User: What surface does this antibody Fv cover on its target, a STAS domain-containing protein from Streptomycetaceae?

Target: MTAPAPVTGGLIHSVTRDPQARTTVVRLHGELDVLTASELIPSLLGLAGEGDHELVLDLSAVGFCDSSGANAFLQVNRRLAAGTRLLLRGVSRQPAKVLRLLGLHRTVPCEFAPPARP

Starting design: VH: EVQLVESGGGLVQPGGSLRLSCAASGYDIDDYSMNWVRQAPGKGLEWVGDIEYGDGTTNYNQNFKDRFTISRDKSKNTAYLQMNSLRAEDTAVYYCARVNDYEPSSEFEFYWGQGTLVTVSS VL: DIQMTQSPSSLSASVGDRVTITCRASESLRFGTKSRLNWFQQKPGKAPKLLIYSASTLQSGVPSRFSGSGSGTDFTLTISSLQPEDFATYYCHQSYLYPRAFGQGTKVEIK

A model of the two together, with the target as the first chain:
């Protein structure tokens, strides 16, 4: 069910594939900025399947995202093959603010992390 | 325990303005999204908009053409729906609802207030 | 924007009948293994009540005669044996993308 994660030390921490659900989960660690975003786009497009495939990005370990990072997700979404969808999960407070400001949640389904509680 | 109490409804003339309040108790209003949903007499439910938890991003049904504004005041633990340039077709019961739609949730929540009636009539 | 279309707009049924209501979304609502489709019940003069979320998950306290099925774009609410208290209007709702949307409603009336 799970494929090994081929990338270490970079933004992509692990890749898990579920062929039955036609889903690839990519766990990201670190910061999304102009440098990491430029490398991320071709990596994500290479991981995406054709047709009825979901590319799920787990951002729970991503503590920072700027407009370059958010735009990378929009570019990936536009360039995915028909029938393949980009989904974001675990979006923490600061990245959520940037993604919402750019309106990403209107074109890419997002699950935002729970608010911190006192 | 959690309570949502809407207020501020009433009779208003076309072209007028009205501010609805949704007073929350039992939780911090910044921790959940607050939705506004309306229902004209004899009609279905129409999503008006929301204010999202955390940063307070607002989203709107475009049918209202920016006549409505959603906000909240943490110090009063209250959400607001400001309605301007009211028309007869805005006559409806207006509900606020606390919504838990963040990840990972074992359970989606959509907890409704009782509603407040707005009548727009000359 | 995602359009939500319910069918039928109304139906008449007797106590004990099996009732089926459908909801179609203009694009897929699937997020992983679940779909972001919810069902509400509303009785006259009352606020709506959540029945089912994630297409098929029954809200706590809702009778087991209610069930939801479907994935992607086509969803069904079923009441296996209609009871007198089930005469109401039912709405589907998508929580997948902004703006949010309700279906137009299905009124279930006594025959």
């Amino acid at each position: 069910m799970t494929a090994p994660a081929p990338v270490t030390g970079g933004l992509i921490h692990s890749v898990t594939r579920d062929p039955q659900a036609r889903t690839t989960v990519v766990r990201l660690h670190g910061e999304l900025d102009v440098l990491t975003a430029s490398e991320l786009i071709p990596s994500l497009l290479g991981l995406a399947g054709e047709g009825d495939h979901e590319l799920v990005l787990d951002l729970s370990a991503v503590g920072f995202c700027d407009s370059s990072g958010a735009n990378a997700f929009l570019q990936v979404n536009r360039r995915l093959a028909a029938g393949t969808r980009l989904l974001l999960r675990g979006v923490s407070r600061q990245p959520a603010k940037v993604l919402r400001l750019l309106g990403l949640h209107r074109t890419v389904p997002c699950e935002f992390a729970p608010p911190a509680r006192p | 325990e959690v309570q949502l109490v809407e207020s501020g409804g009433g009779l208003v003339q076309p072209g007028g303005s009205l501010r609805l309040s949704c007073a929350a108790s039992g939780y911090d209003i910044d921790d959940y999204s607050m939705n506004w949903v309306r229902q004209a007499p004899g009609k279905g439910l129409e999503w008006v908009g929301d204010i999202e938890y955390g940063d307070g991003t607002t989203n709107y049904n475009q049918n209202f053409k920016d006549r409505f504004t959603i906000s909240r005041d943490k110090s009063k633990n209250t959400a607001y729906l400001q309605m301007n340039s009211l028309r007869a077709e805005d006559t409806a019961v207006y509900y606020c609802a606390r919504v838990n739609d963040y990840e990972p949730s074992s359970e989606f929540e959509f907890y409704w207030g009782q509603g407040t009636l707005v009548t727009v009539s000359s | 924007d995602i359009q939500m279309t319910q069918s039928p707009s109304s139906l008449s049924a007797s106590v004990g009948d099996r009732v089926t209501i459908t909801c179609r979304a203009s694009e897929s609502l699937r997020f992983g293994t679940k779909s972001r489709l919810n069902w509400f019940q509303q009785k006259p003069g009352k606020a709506p009540k959540l029945l089912i979320y994630s297409a098929s998950t029954l809200q706590s306290g809702v009778p087991s005669r209610f069930s939801g099925s479907g994935s992607g774009t086509d969803f069904t609410l079923t009441i296996s044996s209609l009871q007198p208290e089930d005469f109401a209007t039912y709405y589907c709702h998508q929580s997948y993308l902004y703006p949010r949307a309700f279906g137009q409603g299905t009124k279930v009336e006594i025959k």

Expert: The light chain lies across strand residues E54, R85 and L87 and the stretch from H105 to E111. The heavy chain reaches helical R100 and the proline-rich tail beyond F112. Numbering is sequential along each chain, with no antibody scheme. All structures and binding effects here are computed from modelled interfaces, not measured.

User: Heavy E52 forms a salt bridge with target R100, and light Y96 touches P109 and hydrogen-bonds to R85. Are heavy E52->Y and light Y96->M together an improvement or a regression?

Expert: A predicted improvement, so this design becomes the parent. Heavy Y52 lies against R100 and F112, light M96 meets R85 and P109, and light S28 gains a backbone hydrogen bond to R85. Added nonpolar contact may outweigh the lost polar bonds, though neither change can be credited alone.

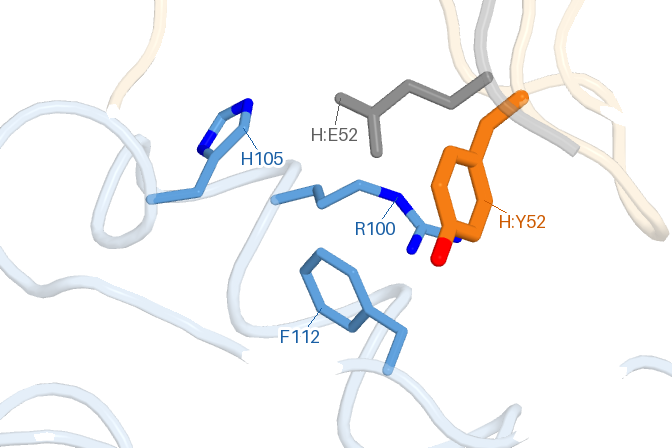
Heavy E52->Y near R100, H105 and F112, with the old side chain gray, the new one orange and target residues blue. Here and below, any dashes link polar atoms that lie close in one sampled model; the text follows the consensus of the predictions, so the two can differ.

User: Heavy Y102 rests on target P114 and P115, and light L97 on R106 through P109. Is binding preserved with heavy Y102->R and light L97->I?

Expert: No, predicted binding drops sharply, and no reliable pose emerges. Losing a ring against the prolines could be responsible, as could branching closer to the backbone at light 97.

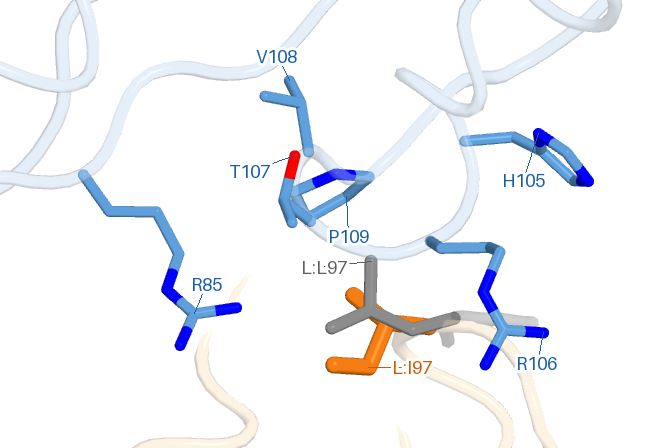
Light L97->I beside target R106 through P109.

User: Heavy Y53 hydrogen-bonds to the backbone of target A113 and touches P114 and P115. Would heavy Y53->H, with light L97->W at the R106 to P109 stretch, be a step backward?

Expert: Yes, a large one in the predictions. The complex is too uncertain to read contacts from. Histidine may fall short of the backbone, or tryptophan may be too bulky.

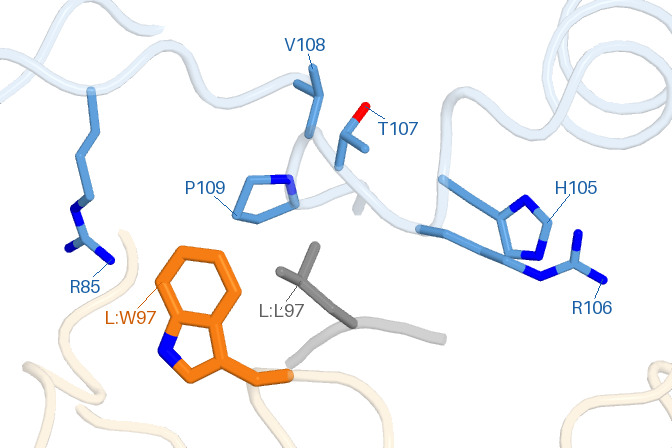
Light L97->W beside target R106 through P109.

User: Light L29 only grazes target R85. Would light L29->G be preferred over the parent?

Expert: No, the parent is predicted to bind far better, and the variant has no dependable placement. So slight a contact doesn't explain that. Leucine may support CDR-L1 from within, whereas glycine would loosen the loop.

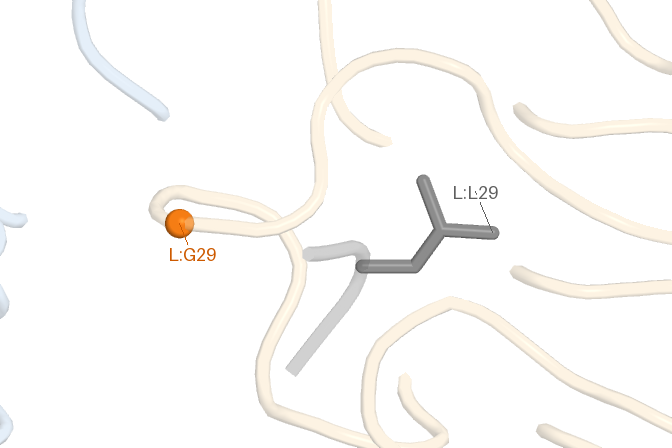
Light L29->G, with the variant laid onto the parent's pose and no target residue near enough to draw.

User: Is light L97->S alone, replacing the leucine against target R106 through P109, likely to make the binder stickier?

Expert: No, it is predicted to be less sticky. Serine just brushes P109, and light Y98 loses its backbone hydrogen bond with H105. The heavy chain gains hydrogen bonds to R100 and R106, but these apparently cannot replace leucine's close fit.

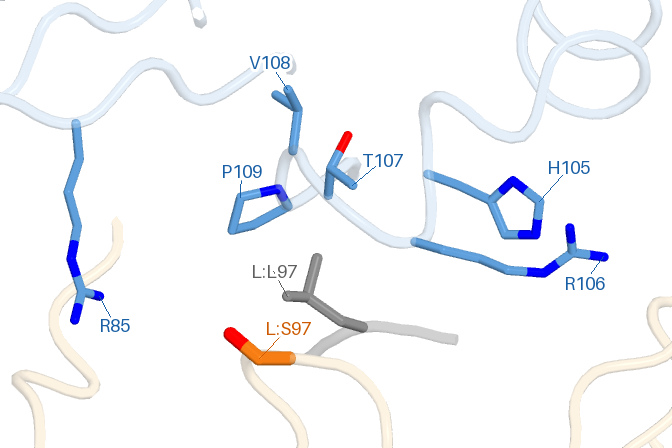
Light L97->S beside target R106 through P109.

User: Light F31 covers target L87 and P109 through E111, while heavy Y53 holds A113 and the tail prolines. Are heavy Y53->W and light F31->Y worth it?

Expert: Probably not; binding is predicted to fall steeply. Both side chains grow, which may crowd their sites, but without a trustworthy pose the cause stays open.

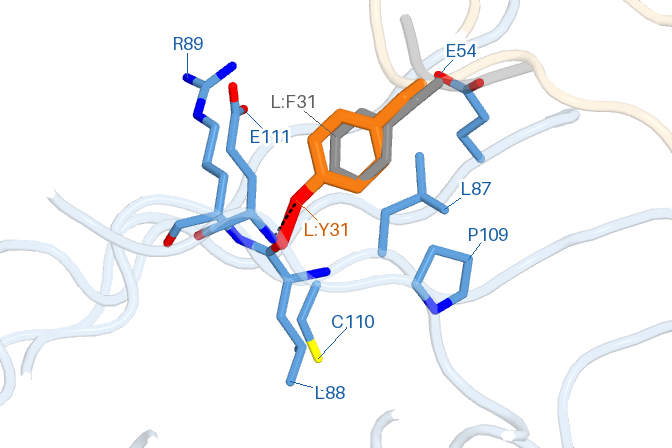
Light F31->Y near target L87, P109, C110 and E111.

User: Heavy D31 makes glancing contact with target P115, and heavy Y102 sits against P114 and P115. Do heavy D31->Q and Y102->W improve on the parent or regress?

Expert: They improve predicted binding, and both carry forward. Heavy Q31 hydrogen-bonds to the A116 backbone and reaches P118, while W102 keeps both prolines, although heavy T57 leaves R100. Glutamine's reach and tryptophan's broader ring could each help.

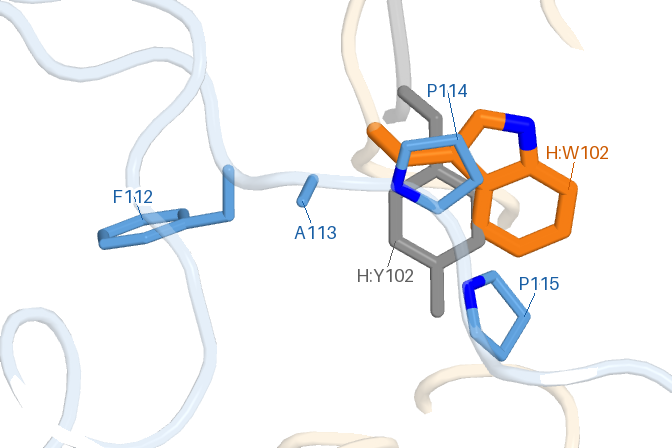
Heavy Y102->W beside target F112 through P115.

User: Light F31 now contacts target L87, P109 and E111. Does binding survive light F31->L?

Expert: No, it is predicted to be much weaker. Leucine touches the same three residues. Elsewhere, heavy E103 loses R89 and G90, while heavy D55 gains a salt bridge with R100. These shifts don't clearly explain the loss; a flat ring may simply fit this patch better.

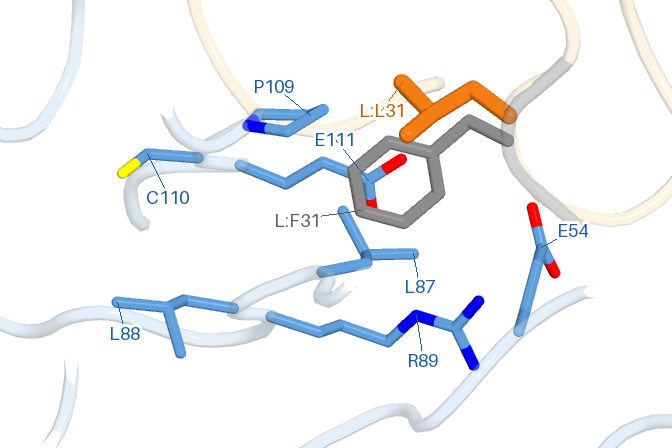
Light F31->L near target L87, P109 and E111.

User: Heavy D55 lies against target K97. Would heavy D55->L set the binder back?

Expert: Yes, modelled binding worsens greatly. Leucine touches K97, R100 and L101, and new bonds form to R106, but heavy Y52 loses F112 and heavy Y53 loses A113 and P115. Removing a negative charge beside two basic residues may shift CDR-H2 away from the tail.

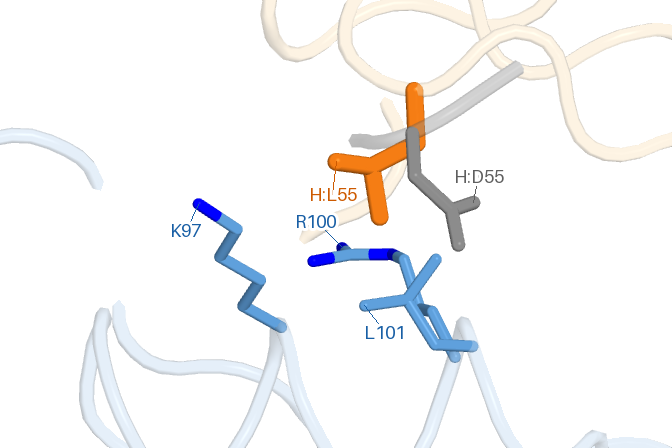
Heavy D55->L near target K97, R100 and L101, with the old binder laid onto the new pose.

User: Light E27 has a salt bridge with target R85. Would light E27->H, plus heavy D55->S next to K97, be preferred over the parent?

Expert: No, the predictions strongly favor the parent. Heavy S55 stays against K97 and hydrogen-bonds to R100, but light H27 makes no lasting contact. Light S28 loses its bond to R85, and light R30 gains one while bringing its own positive charge close. Removing either acid facing this basic surface could be costly.

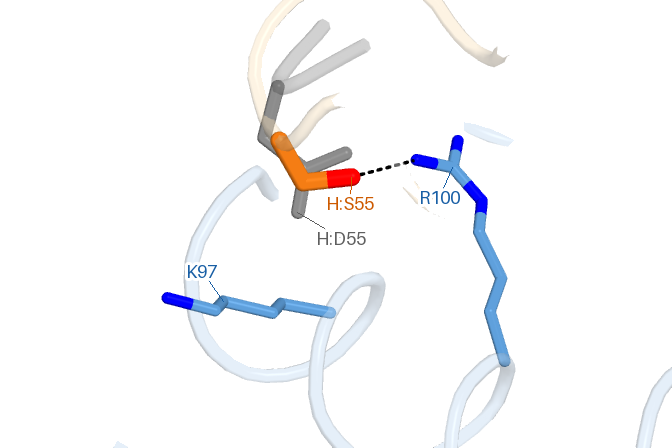
Heavy D55->S near target K97 and R100.

User: Is light F31->Y by itself, on target L87, P109 and E111, likely to be stickier?

Expert: No, much less sticky by prediction. Tyrosine keeps those contacts and adds a hydrogen bond to the L88 backbone, while heavy D55 moves from K97 to R100. The contacts offer no clear cause. Since leucine also fares badly, the site seems to prefer phenylalanine's particular shape.

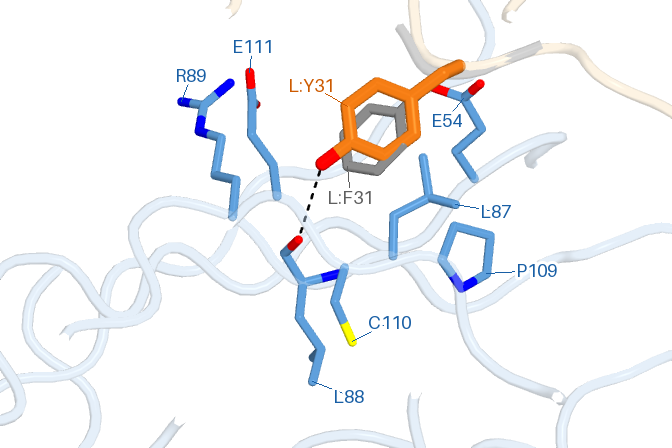
Light F31->Y near target L87, L88, P109 and E111.

User: Heavy Y52 touches target A96, R100 and F112. Is heavy Y52->Q worth making?

Expert: Not for binding; little change is expected, so the parent stays. Glutamine keeps only R100, and heavy E103 loses R89 and G90. However, heavy D55 gains a salt bridge with R100 and heavy T57 touches it again, which may compensate for the missing ring.

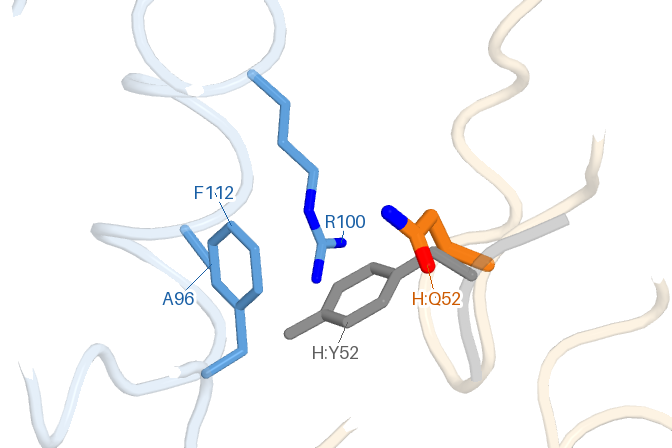
Heavy Y52->Q near target A96, R100 and F112.

User: Heavy D55 borders target K97, and light L97 spans R106 through P109. Are heavy D55->N and light L97->P an improvement or a regression?

Expert: A severe predicted regression, with no credible bound arrangement. Asparagine removes the charge, and proline constrains the CDR-L3 backbone. Either might be enough.

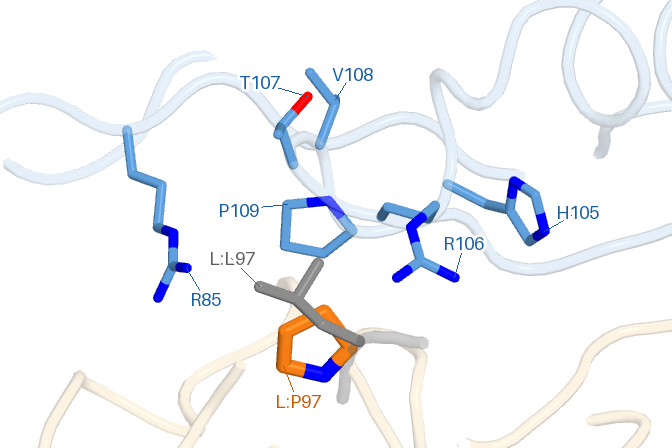
Light L97->P near target R106 through P109, with the variant laid onto the parent's pose.

User: Is binding preserved when heavy Y52->F takes the hydroxyl off the ring touching target A96, R100 and F112?

Expert: Preserved and improved, by prediction, making this the parent. Phenylalanine keeps R100 and F112, and heavy T57 gains L101. The ring may settle more easily without a hydroxyl to accommodate. Heavy E103 again loses R89 and G90, so those contacts look dispensable.

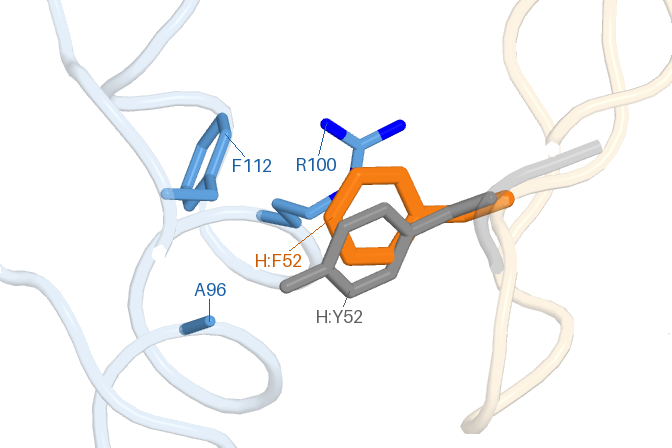
Heavy Y52->F near target A96, R100 and F112.

User: Heavy F52 sits against target R100 and F112, and heavy D101 skims F112. Would heavy F52->L with D101->S be a step backward?

Expert: Yes, predicted binding is far worse, and the model finds no convincing pose. Leucine may fit poorly, or aspartate may help shape CDR-H3. Glutamine is tolerated at heavy 52, so ring loss alone is a doubtful explanation.

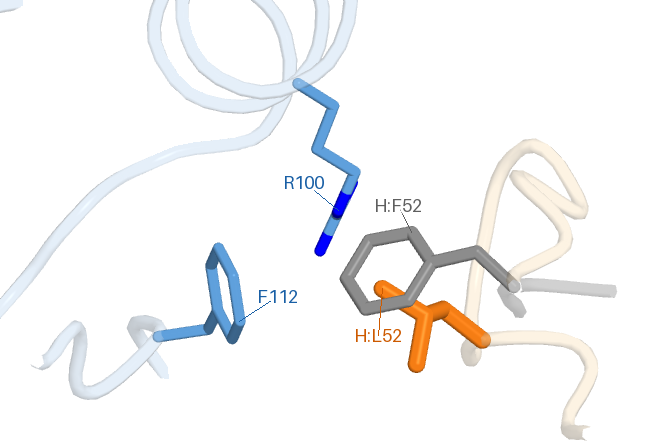
Heavy F52->L near target R100 and F112.

User: Which design comes out best, and what does this target want?

Expert: The best carries heavy D31->Q, E52->F and Y102->W with light Y96->M. It is predicted to bind far better than the start, with a confidently modelled interface.

Final design: VH: EVQLVESGGGLVQPGGSLRLSCAASGYDIDQYSMNWVRQAPGKGLEWVGDIFYGDGTTNYNQNFKDRFTISRDKSKNTAYLQMNSLRAEDTAVYYCARVNDWEPSSEFEFYWGQGTLVTVSS VL: DIQMTQSPSSLSASVGDRVTITCRASESLRFGTKSRLNWFQQKPGKAPKLLIYSASTLQSGVPSRFSGSGSGTDFTLTISSLQPEDFATYYCHQSMLYPRAFGQGTKVEIK

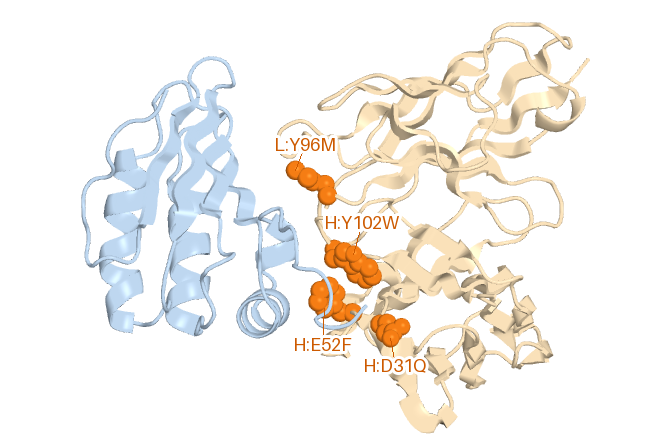
The whole final complex, with the target pale blue, the binder pale orange and side chains that differ from the start as orange spheres.

The predictions favor well-fitted nonpolar side chains: heavy F52 against target R100 and F112, light F31 over L87 and P109 through E111, and light L97 along R106 through P109. Heavy Y53 and W102 hold the proline-rich tail. W102 and light M96, on P109, each arrive with another change, so their separate value is uncertain, as is that of heavy Q31, whose contacts do not persist.

Around that core, the favored design keeps acids facing basic target residues, heavy D55 by K97 and light E27 by R85, while light R36 pairs with E111. Heavy E103 and light Y98 bond backbone to backbone with F112 and H105.

The predictions argue against glycine at light 29, serine at light 97, leucine at heavy 55, and even the conservative leucine or tyrosine at light 31. On this surface, an extra hydrogen bond or contact does not seem to make up for a poorer fit.